# Mutating a minibinder against a DPANN glutamine amidotransferase domain-containing protein

The target was a glutamine amidotransferase domain-containing protein from the DPANN group.

Target sequence, possibly a single domain of the protein: MILVINTCKHKLHSAEFVKPIIDLLDDFKVKHFTELKKQDIEKADKIIISGTALKDNEARKHLKKFAWIKDLDKPLLGICMGMQLIGLIHEAEIYECNEIGPTKITITEKTQLIDKTELEAYELHDFATKLPKGFKEMAKSEKCLQIMQKGKICGMMFHPEVMNKEIILKFDRKD

Starting minibinder: MSEEEEREAAALLRMLQILLEVLDAEEEEGLDEEDVISSLLYQFQMVDPSVDPDATKKFGKFAFRNRREVKRELRRYLR

In silico complex, binder last:
Amino acid sequence: MILVINTCKHKLHSAEFVKPIIDLLDDFKVKHFTELKKQDIEKADKIIISGTALKDNEARKHLKKFAWIKDLDKPLLGICMGMQLIGLIHEAEIYECNEIGPTKITITEKTQLIDKTELEAYELHDFATKLPKGFKEMAKSEKCLQIMQKGKICGMMFHPEVMNKEIILKFDRKD
Amino acid sequence: MSEEEEREAAALLRMLQILLEVLDAEEEEGLDEEDVISSLLYQFQMVDPSVDPDATKKFGKFAFRNRREVKRELRRYLR
């Protein structure tokens, strides 16, 4: 069972950023970040944190609700806003950096989720995350860090549910 | 009419449906112009990957600023 954490402020955006993810998953549960309980994290086998719309920074204002990320020993994929939250929990700086639309991504380190050295991905973000201490850079665009990894914790700035659905499918697979 | 032209027409129709849904949500949820533009940028790309994001921004700005008339015309056209 994958727990999908919805980071969207508005109902419209919840439908946009969550549905394409869960449509790819076999066994899932959705929780808005404001409704998270410790039991939700404990019951999950894996966790996905959704992205959200441009200018939606609500989840970052409530960073304490994501403190459990620091001690997590389960696979976690943070998409866009989710990557920013992972970065902030690990004391990385976020900064203004805008990318919108199809963008070339260069894979700089081998990852279990991607078998290519390059891919085109859909960007929709106003902020980027600097590499946190203890994380490895796994991919970049011309402008910023695109995939970062520490153990089972993966941050991904682009939206794989749009153009790279195989990444979500691989994350969902049992070992 | 070719298969390509039929796909383009279906994609356009779907994007008009999306626009109406987004503008209805705008009214119900009190979204601003940037929220609407973000939705169109995201959802249009999922329908037709060839859509230019800069064109979507310009179109979204126009649609938001004229949203009462745009919704009225879309409801007439889509029914």

Nothing was tested at the bench, so all the structures and effects on binding described here are a model's predictions.

## Helix 1 and the target's K11 and L12

The first candidate carried A25Y+E29Q, both in binder helix 1, and its predicted binding was sharply reduced relative to the starting design. In that parent, A25 sat against target L12, while E29 lay along target K11 and L12 and hydrogen-bonded to their backbone. The new tyrosine took over those backbone bonds, Q29 had no lasting contact, and binder L31 came away from L12. A large ring in place of a methyl group may have crowded its neighbors out, although this pair alone could not show which mutation was responsible.

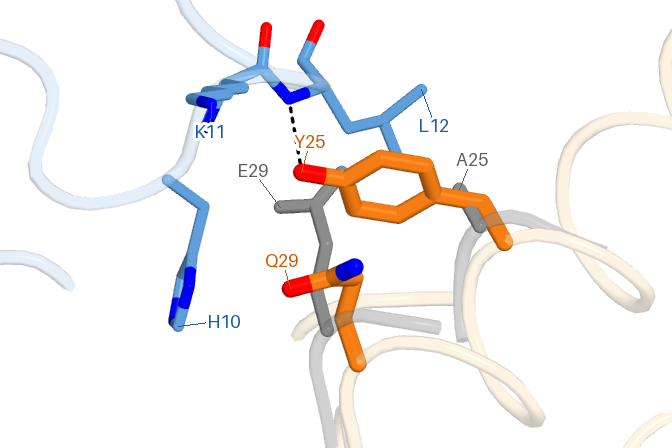
A25Y+E29Q beside target H10, K11 and L12, with old side chains in gray, new ones in orange and target residues in blue. Dashes in these pictures mark polar contacts in a single prediction; the text follows the consensus of the predictions, so the two can differ.

## Helix 2 from E16 to the target's strands

Q43E, in binder helix 2, was predicted to strengthen binding, and this candidate became the parent. Q43 had rested against target E16 and hydrogen-bonded to it. The glutamate stayed against E16 but gave up the bond and brought a negative charge close to another. That would ordinarily be a cost, so the local contacts do not explain the gain.

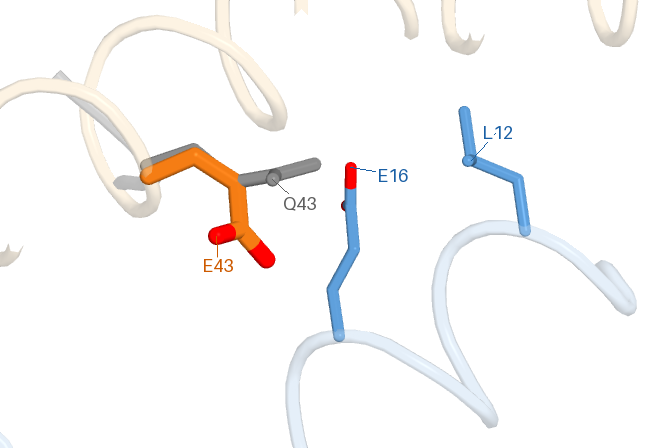
Q43E shown with target L12 and E16.

L41M was computed to be strongly unfavorable. Binder L41 touched I100 and L124 on the target's strands, and its backbone hydrogen-bonded to target Y122. Methionine kept the bond and the I100 contact but lost L124. Contacts appeared elsewhere, from binder Y42 to the backbone of target E16, from Q45 to target P102 and from P53 to target I100, without making up the difference. The branched end of leucine probably fitted between I100 and L124 better than a slender, flexible chain could.

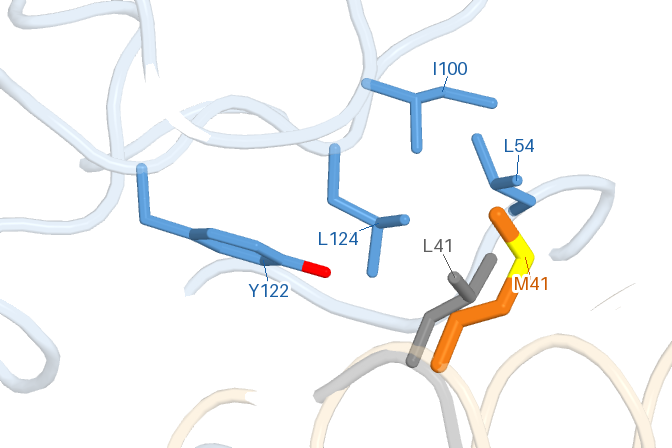
L41M among target L54, I100, Y122 and L124.

With Q45P+M46R, farther along helix 2, predicted binding was improved, and both mutations joined E43 in the new parent. The partners stayed the same: position 45 touched target Y122 and V162 before and after, and position 46 touched target P20 and V162. Proline offers a compact nonpolar ring and restricts the backbone, while the long aliphatic stem of arginine can cover a hydrophobic surface much as methionine does. A change in fit or local conformation was plausible, but neither mutation could be credited separately.

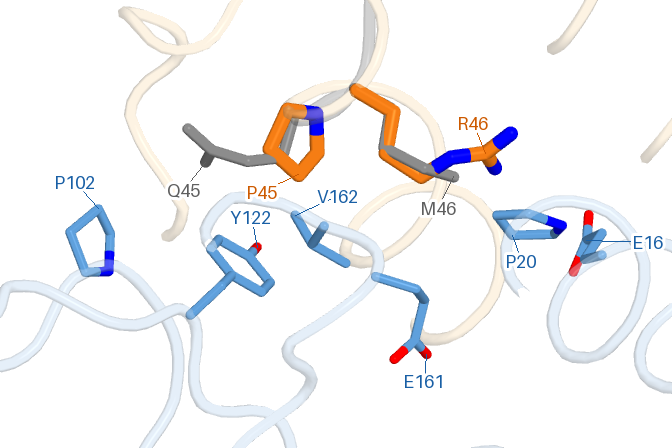
Q45P+M46R with target E16, P20, P102, Y122, E161 and V162.

## Positions along helices 1 and 3

D24E left predicted binding unchanged, and the parent was kept. Neither acid made a persistent contact with the target from this position in helix 1, so the extra methylene had no evident partner.

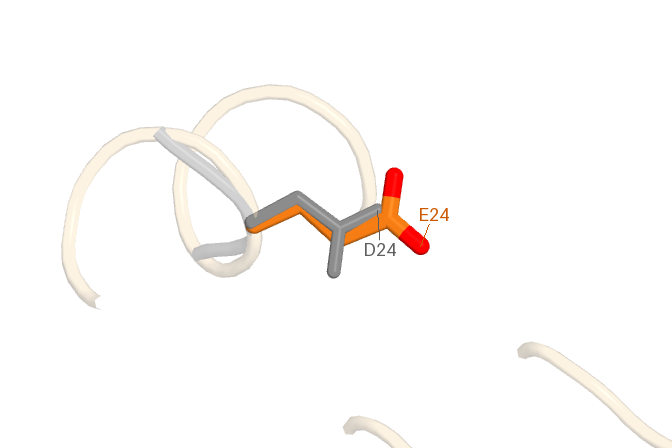
D24E, with no target residue near enough to be drawn.

The predicted effect of G60A+K71R was neutral, and the pair was not adopted. Both positions lie in binder helix 3 and stayed clear of the target. Alanine generally suits a helix better than glycine, and arginine preserves the charge of lysine, but any benefit to the fold did not show in the outcome.

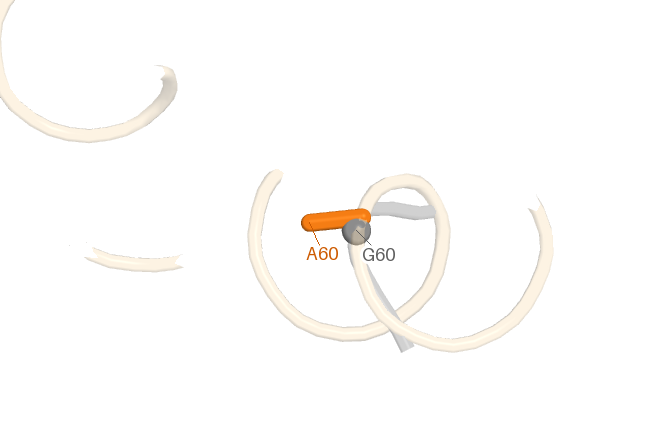
G60A, which has no target residue within the range drawn.

E28R reversed a charge in helix 1 and made the candidate neither more nor less likely to bind, by the model. Position 28 did not engage the target with either side chain. Binder P45 lost its contact with target V162, apparently at little cost, and the parent stayed as it was.

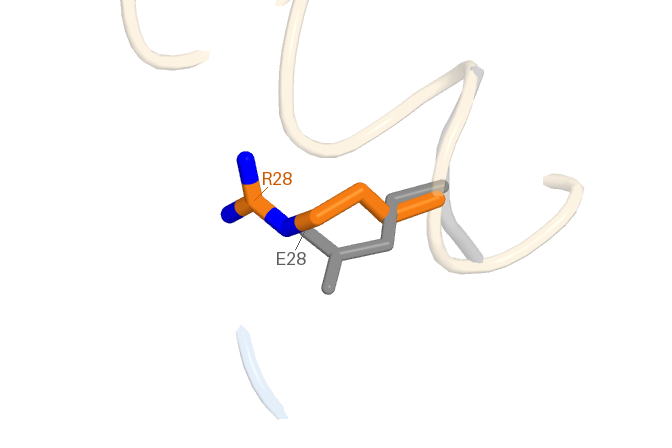
E28R, with no target residue close enough to show.

F59L+R79Q was also computed to be neutral and was set aside. It put a smaller hydrophobic residue in helix 3 and removed a positive charge from the binder's C-terminal residue. Neither site had a stable contact with the target before or after.

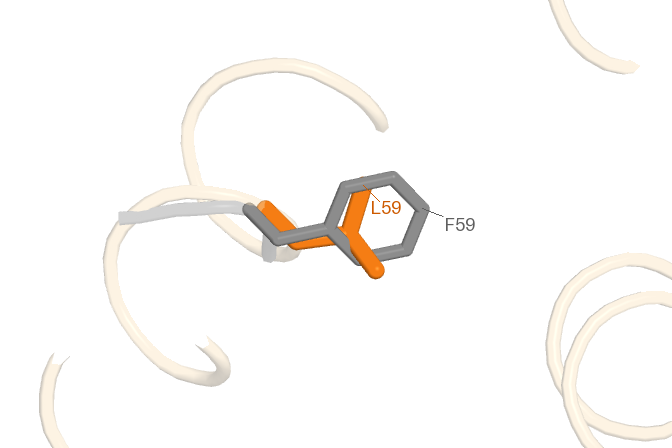
F59L, with no target residue in its immediate surroundings to draw.

## Around the target's E161 and V162, and other binder sites

V22M+Y42F was predicted to weaken binding. In helix 1, methionine touched target L12 just as valine had. Binder Y42, in helix 2, was nestled among target E16, F17, P20, L124, H159, E161 and V162, and hydrogen-bonded to E161. Phenylalanine preserved most of this enclosure but, lacking the hydroxyl, lost the bond, and it no longer reached P20. The missing hydroxyl was the likelier cause, though a contribution from V22M could not be excluded.

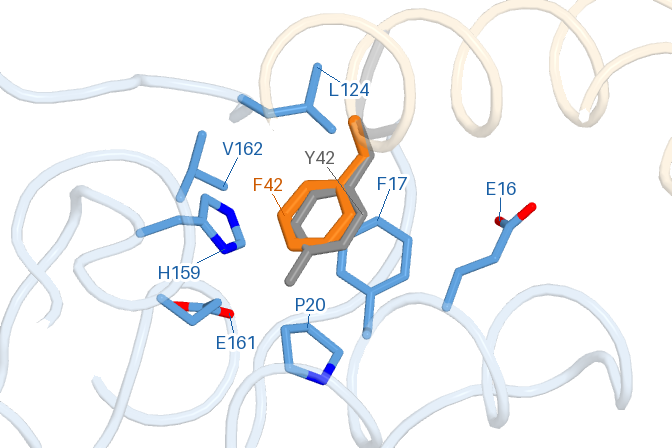
Y42F surrounded by target E16, F17, P20, L124, H159, E161 and V162.

For E6R+L78F, predicted binding was essentially unchanged, so the parent stood. These positions, early in helix 1 and at the end of helix 3, formed no regular contact with the target, and neither the reversed charge nor the added aromatic ring created one.

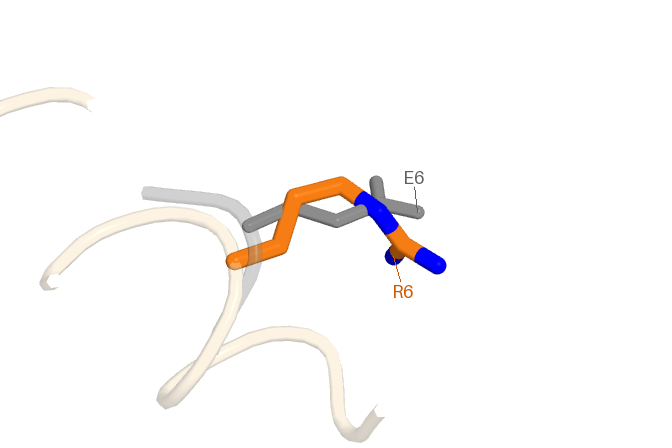
E6R, with no target residue sufficiently near to appear.

The predicted effect of A25S+P45H was strongly negative. Serine still touched target L12, though it placed a polar hydroxyl by a hydrophobic side chain. Histidine at binder position 45 kept target Y122, lost V162 and reached P102 and M163 instead. Either the polarity at 25 or the replacement of proline by a larger, more polar ring could have been responsible.

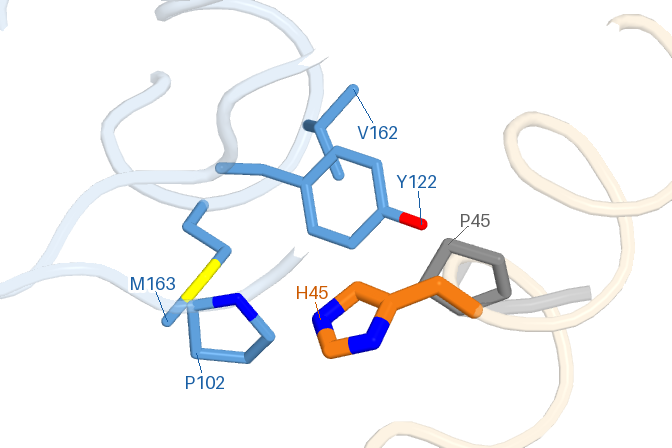
P45H near target P102, Y122, V162 and M163.

P45I on its own made the candidate less likely to bind, by the model. Isoleucine held on to target Y122 but not V162, and binder Y42 lost touch with target P20 and H159. Hydrophobicity was evidently not enough at position 45. The changes at Y42 suggested that proline's shape or backbone constraint helped to seat this whole stretch of helix 2.

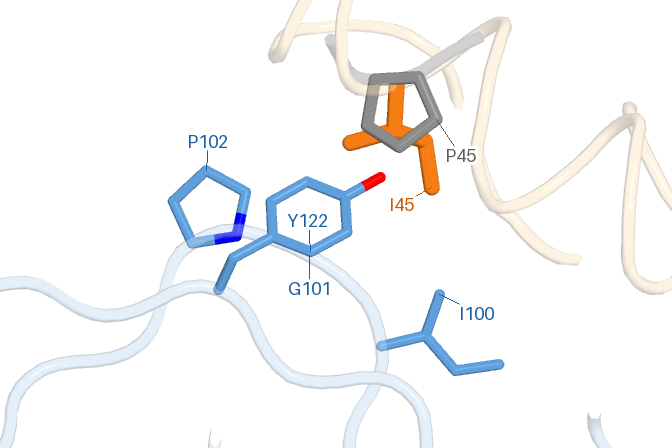
P45I with target I100, G101, P102 and Y122, the old binder being superimposed on the new pose.

Trimming two side chains with L41A+P45A was computed to be unfavorable. A41 retained the backbone hydrogen bond to target Y122 but reached neither I100 nor L124. A45 touched Y122 without V162, and binder Y42 again lost target P20. New contacts from binder P49 to target M163, and from P53 to target I100 and G101, did not compensate. The loss of nonpolar contact at both sites was a reasonable explanation, though the cost could not be divided between them.

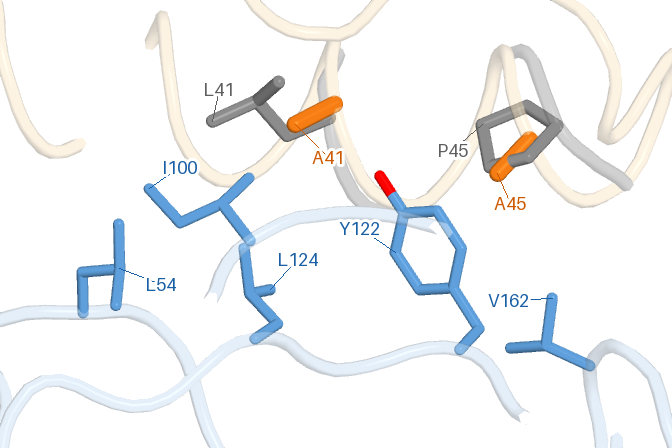
L41A+P45A alongside target L54, I100, Y122, L124 and V162.

R46Y was predicted to weaken binding greatly. Like arginine, the tyrosine lay against target P20 and V162, and it even added a hydrogen bond to the backbone of target E161. However, binder Y42 lost P20 and binder P45 lost V162. A rigid ring may have displaced neighbors that the flexible chains of methionine and arginine could accommodate.

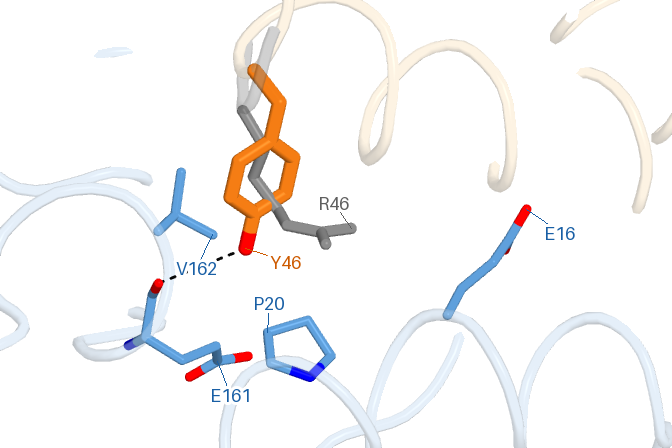
R46Y next to target E16, P20, E161 and V162.

With Y42N, predicted binding fell steeply. Of the tyrosine's target partners, asparagine touched only F17, and the hydrogen bond to E161 was gone. Binder P45 also lost target V162, while R46 gained a bond to the backbone of target E16 and P53 met target I100. A short amide could presumably neither fill the pocket nor reach E161. The milder decline in the candidate containing F42 was consistent with the aromatic ring doing much of the work.

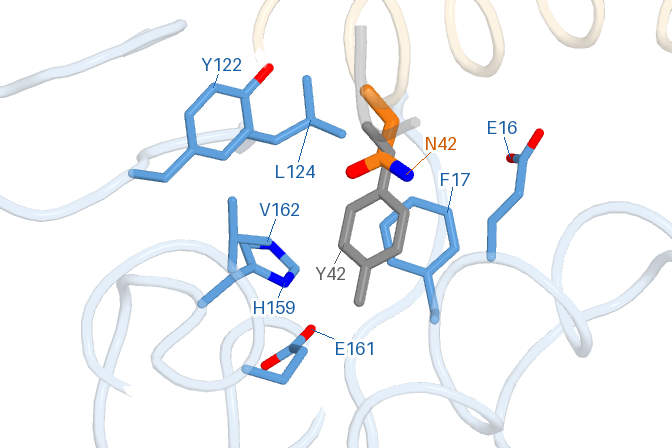
Y42N amid target E16, F17, Y122, L124, H159, E161 and V162.

## Along the target's L12, H13 and E16

The S39F+E43N candidate was far less likely to bind, by the model. In the parent, binder S39 hydrogen-bonded to target H13 and E16, and E43 lay against E16. The mutant could not be placed on the target with confidence, so its contacts could not be interpreted. Phenylalanine cannot make serine's side-chain bonds and may have been too large for this polar spot, but E43N might also have contributed.

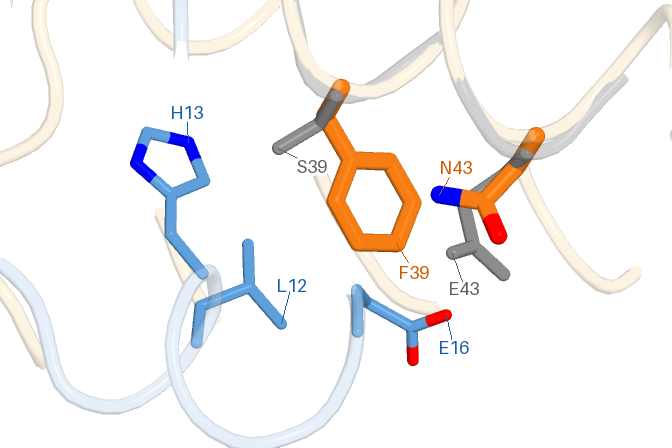
S39F+E43N with target L12, H13 and E16.

E29Q alone had no appreciable predicted effect and was not carried forward. Glutamine maintained the hydrogen bonds to the backbone of target K11 and L12 and still lay along K11, losing only the nonpolar contact with L12. The negative charge therefore seemed dispensable. This pointed to A25Y as the main problem in the first candidate, with the caveat that the parent had changed since then.

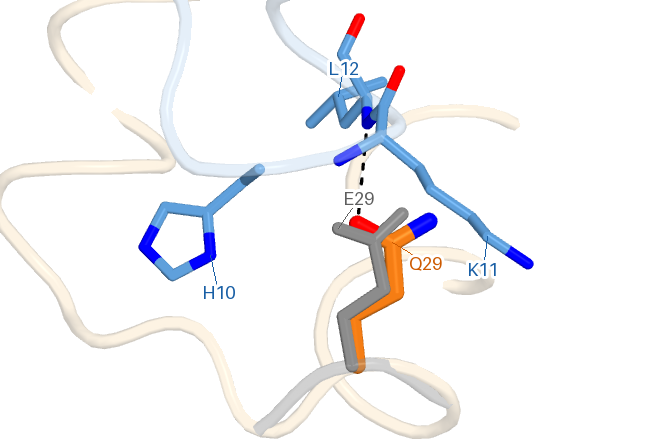
E29Q beside target H10, K11 and L12.

V22M+P45W was computed to be highly unfavorable. M22 only grazed target L12 and E16, whereas valine had sat against L12. Tryptophan kept target Y122 and V162 and spread onto P102 and M163, but binder Y42 lost target H159. The bulky indole may have shifted the binder enough to loosen its fit elsewhere, although the two mutations were not separated. As with histidine, reaching P102 and M163 from position 45 came with a poorer prediction.

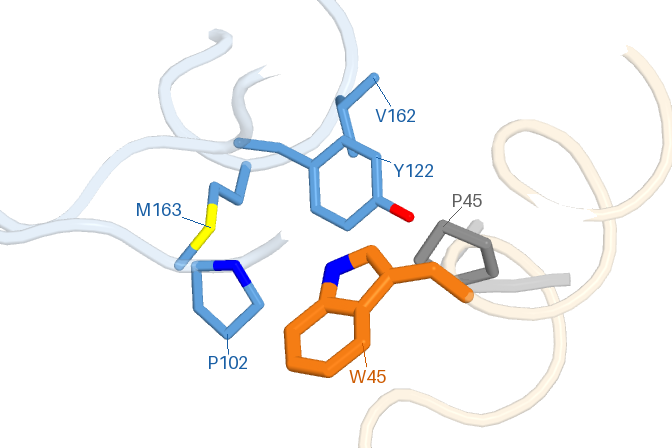
P45W against target P102, Y122, V162 and M163.

## The complex and what the predictions favor

The best design overall carried Q43E+Q45P+M46R. Its predicted binding was much improved over the start, and its interface was modelled with confidence.

Final sequence: MSEEEEREAAALLRMLQILLEVLDAEEEEGLDEEDVISSLLYEFPRVDPSVDPDATKKFGKFAFRNRREVKRELRRYLR

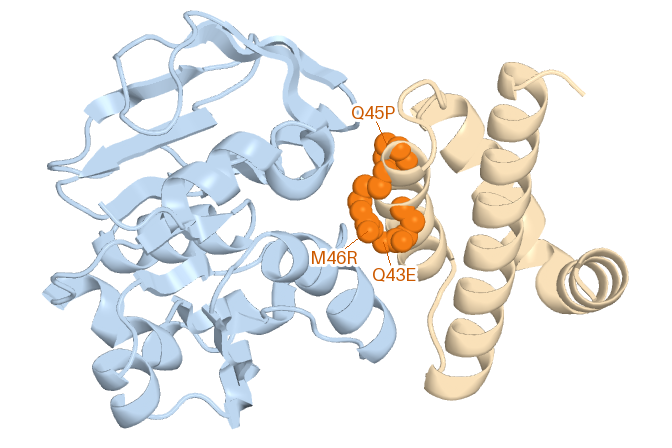
The whole final complex, with the target in pale blue, the binder in pale orange and the side chains that differ from the start as orange spheres.

The predictions favor a binder that grips this target mainly through helix 2. They favor tyrosine at position 42, with its ring in the pocket lined by target F17, L124, H159 and V162 and its hydroxyl available to E161, and leucine at 41 to span target I100 and L124. Proline at 45, against target Y122 and V162, and flexible arginine at 46, against target P20 and V162, were favored as a pair. Glutamate was preferred to glutamine at 43 despite the nearby target E16. Serine at 39 is worth keeping for its bonds to target H13 and E16, though it was never changed alone.

Around target K11 and L12, the predictions favor keeping the small nonpolar V22 and A25, with a hydrogen-bonding glutamate or glutamine at 29. Binder L31, E34, D35, S38 and K57 also touched the target but were never varied, and the mutations made away from the interface brought no predicted gain.

The changes to avoid are bulky rings at binder positions 25, 39, 45 and 46, although only the one at 46 was tested alone, along with methionine at 41, isoleucine at 45 and shorter side chains at 41 or 42. In these models, a new contact was seldom worth disturbing the fit of L41, Y42 and their neighbors.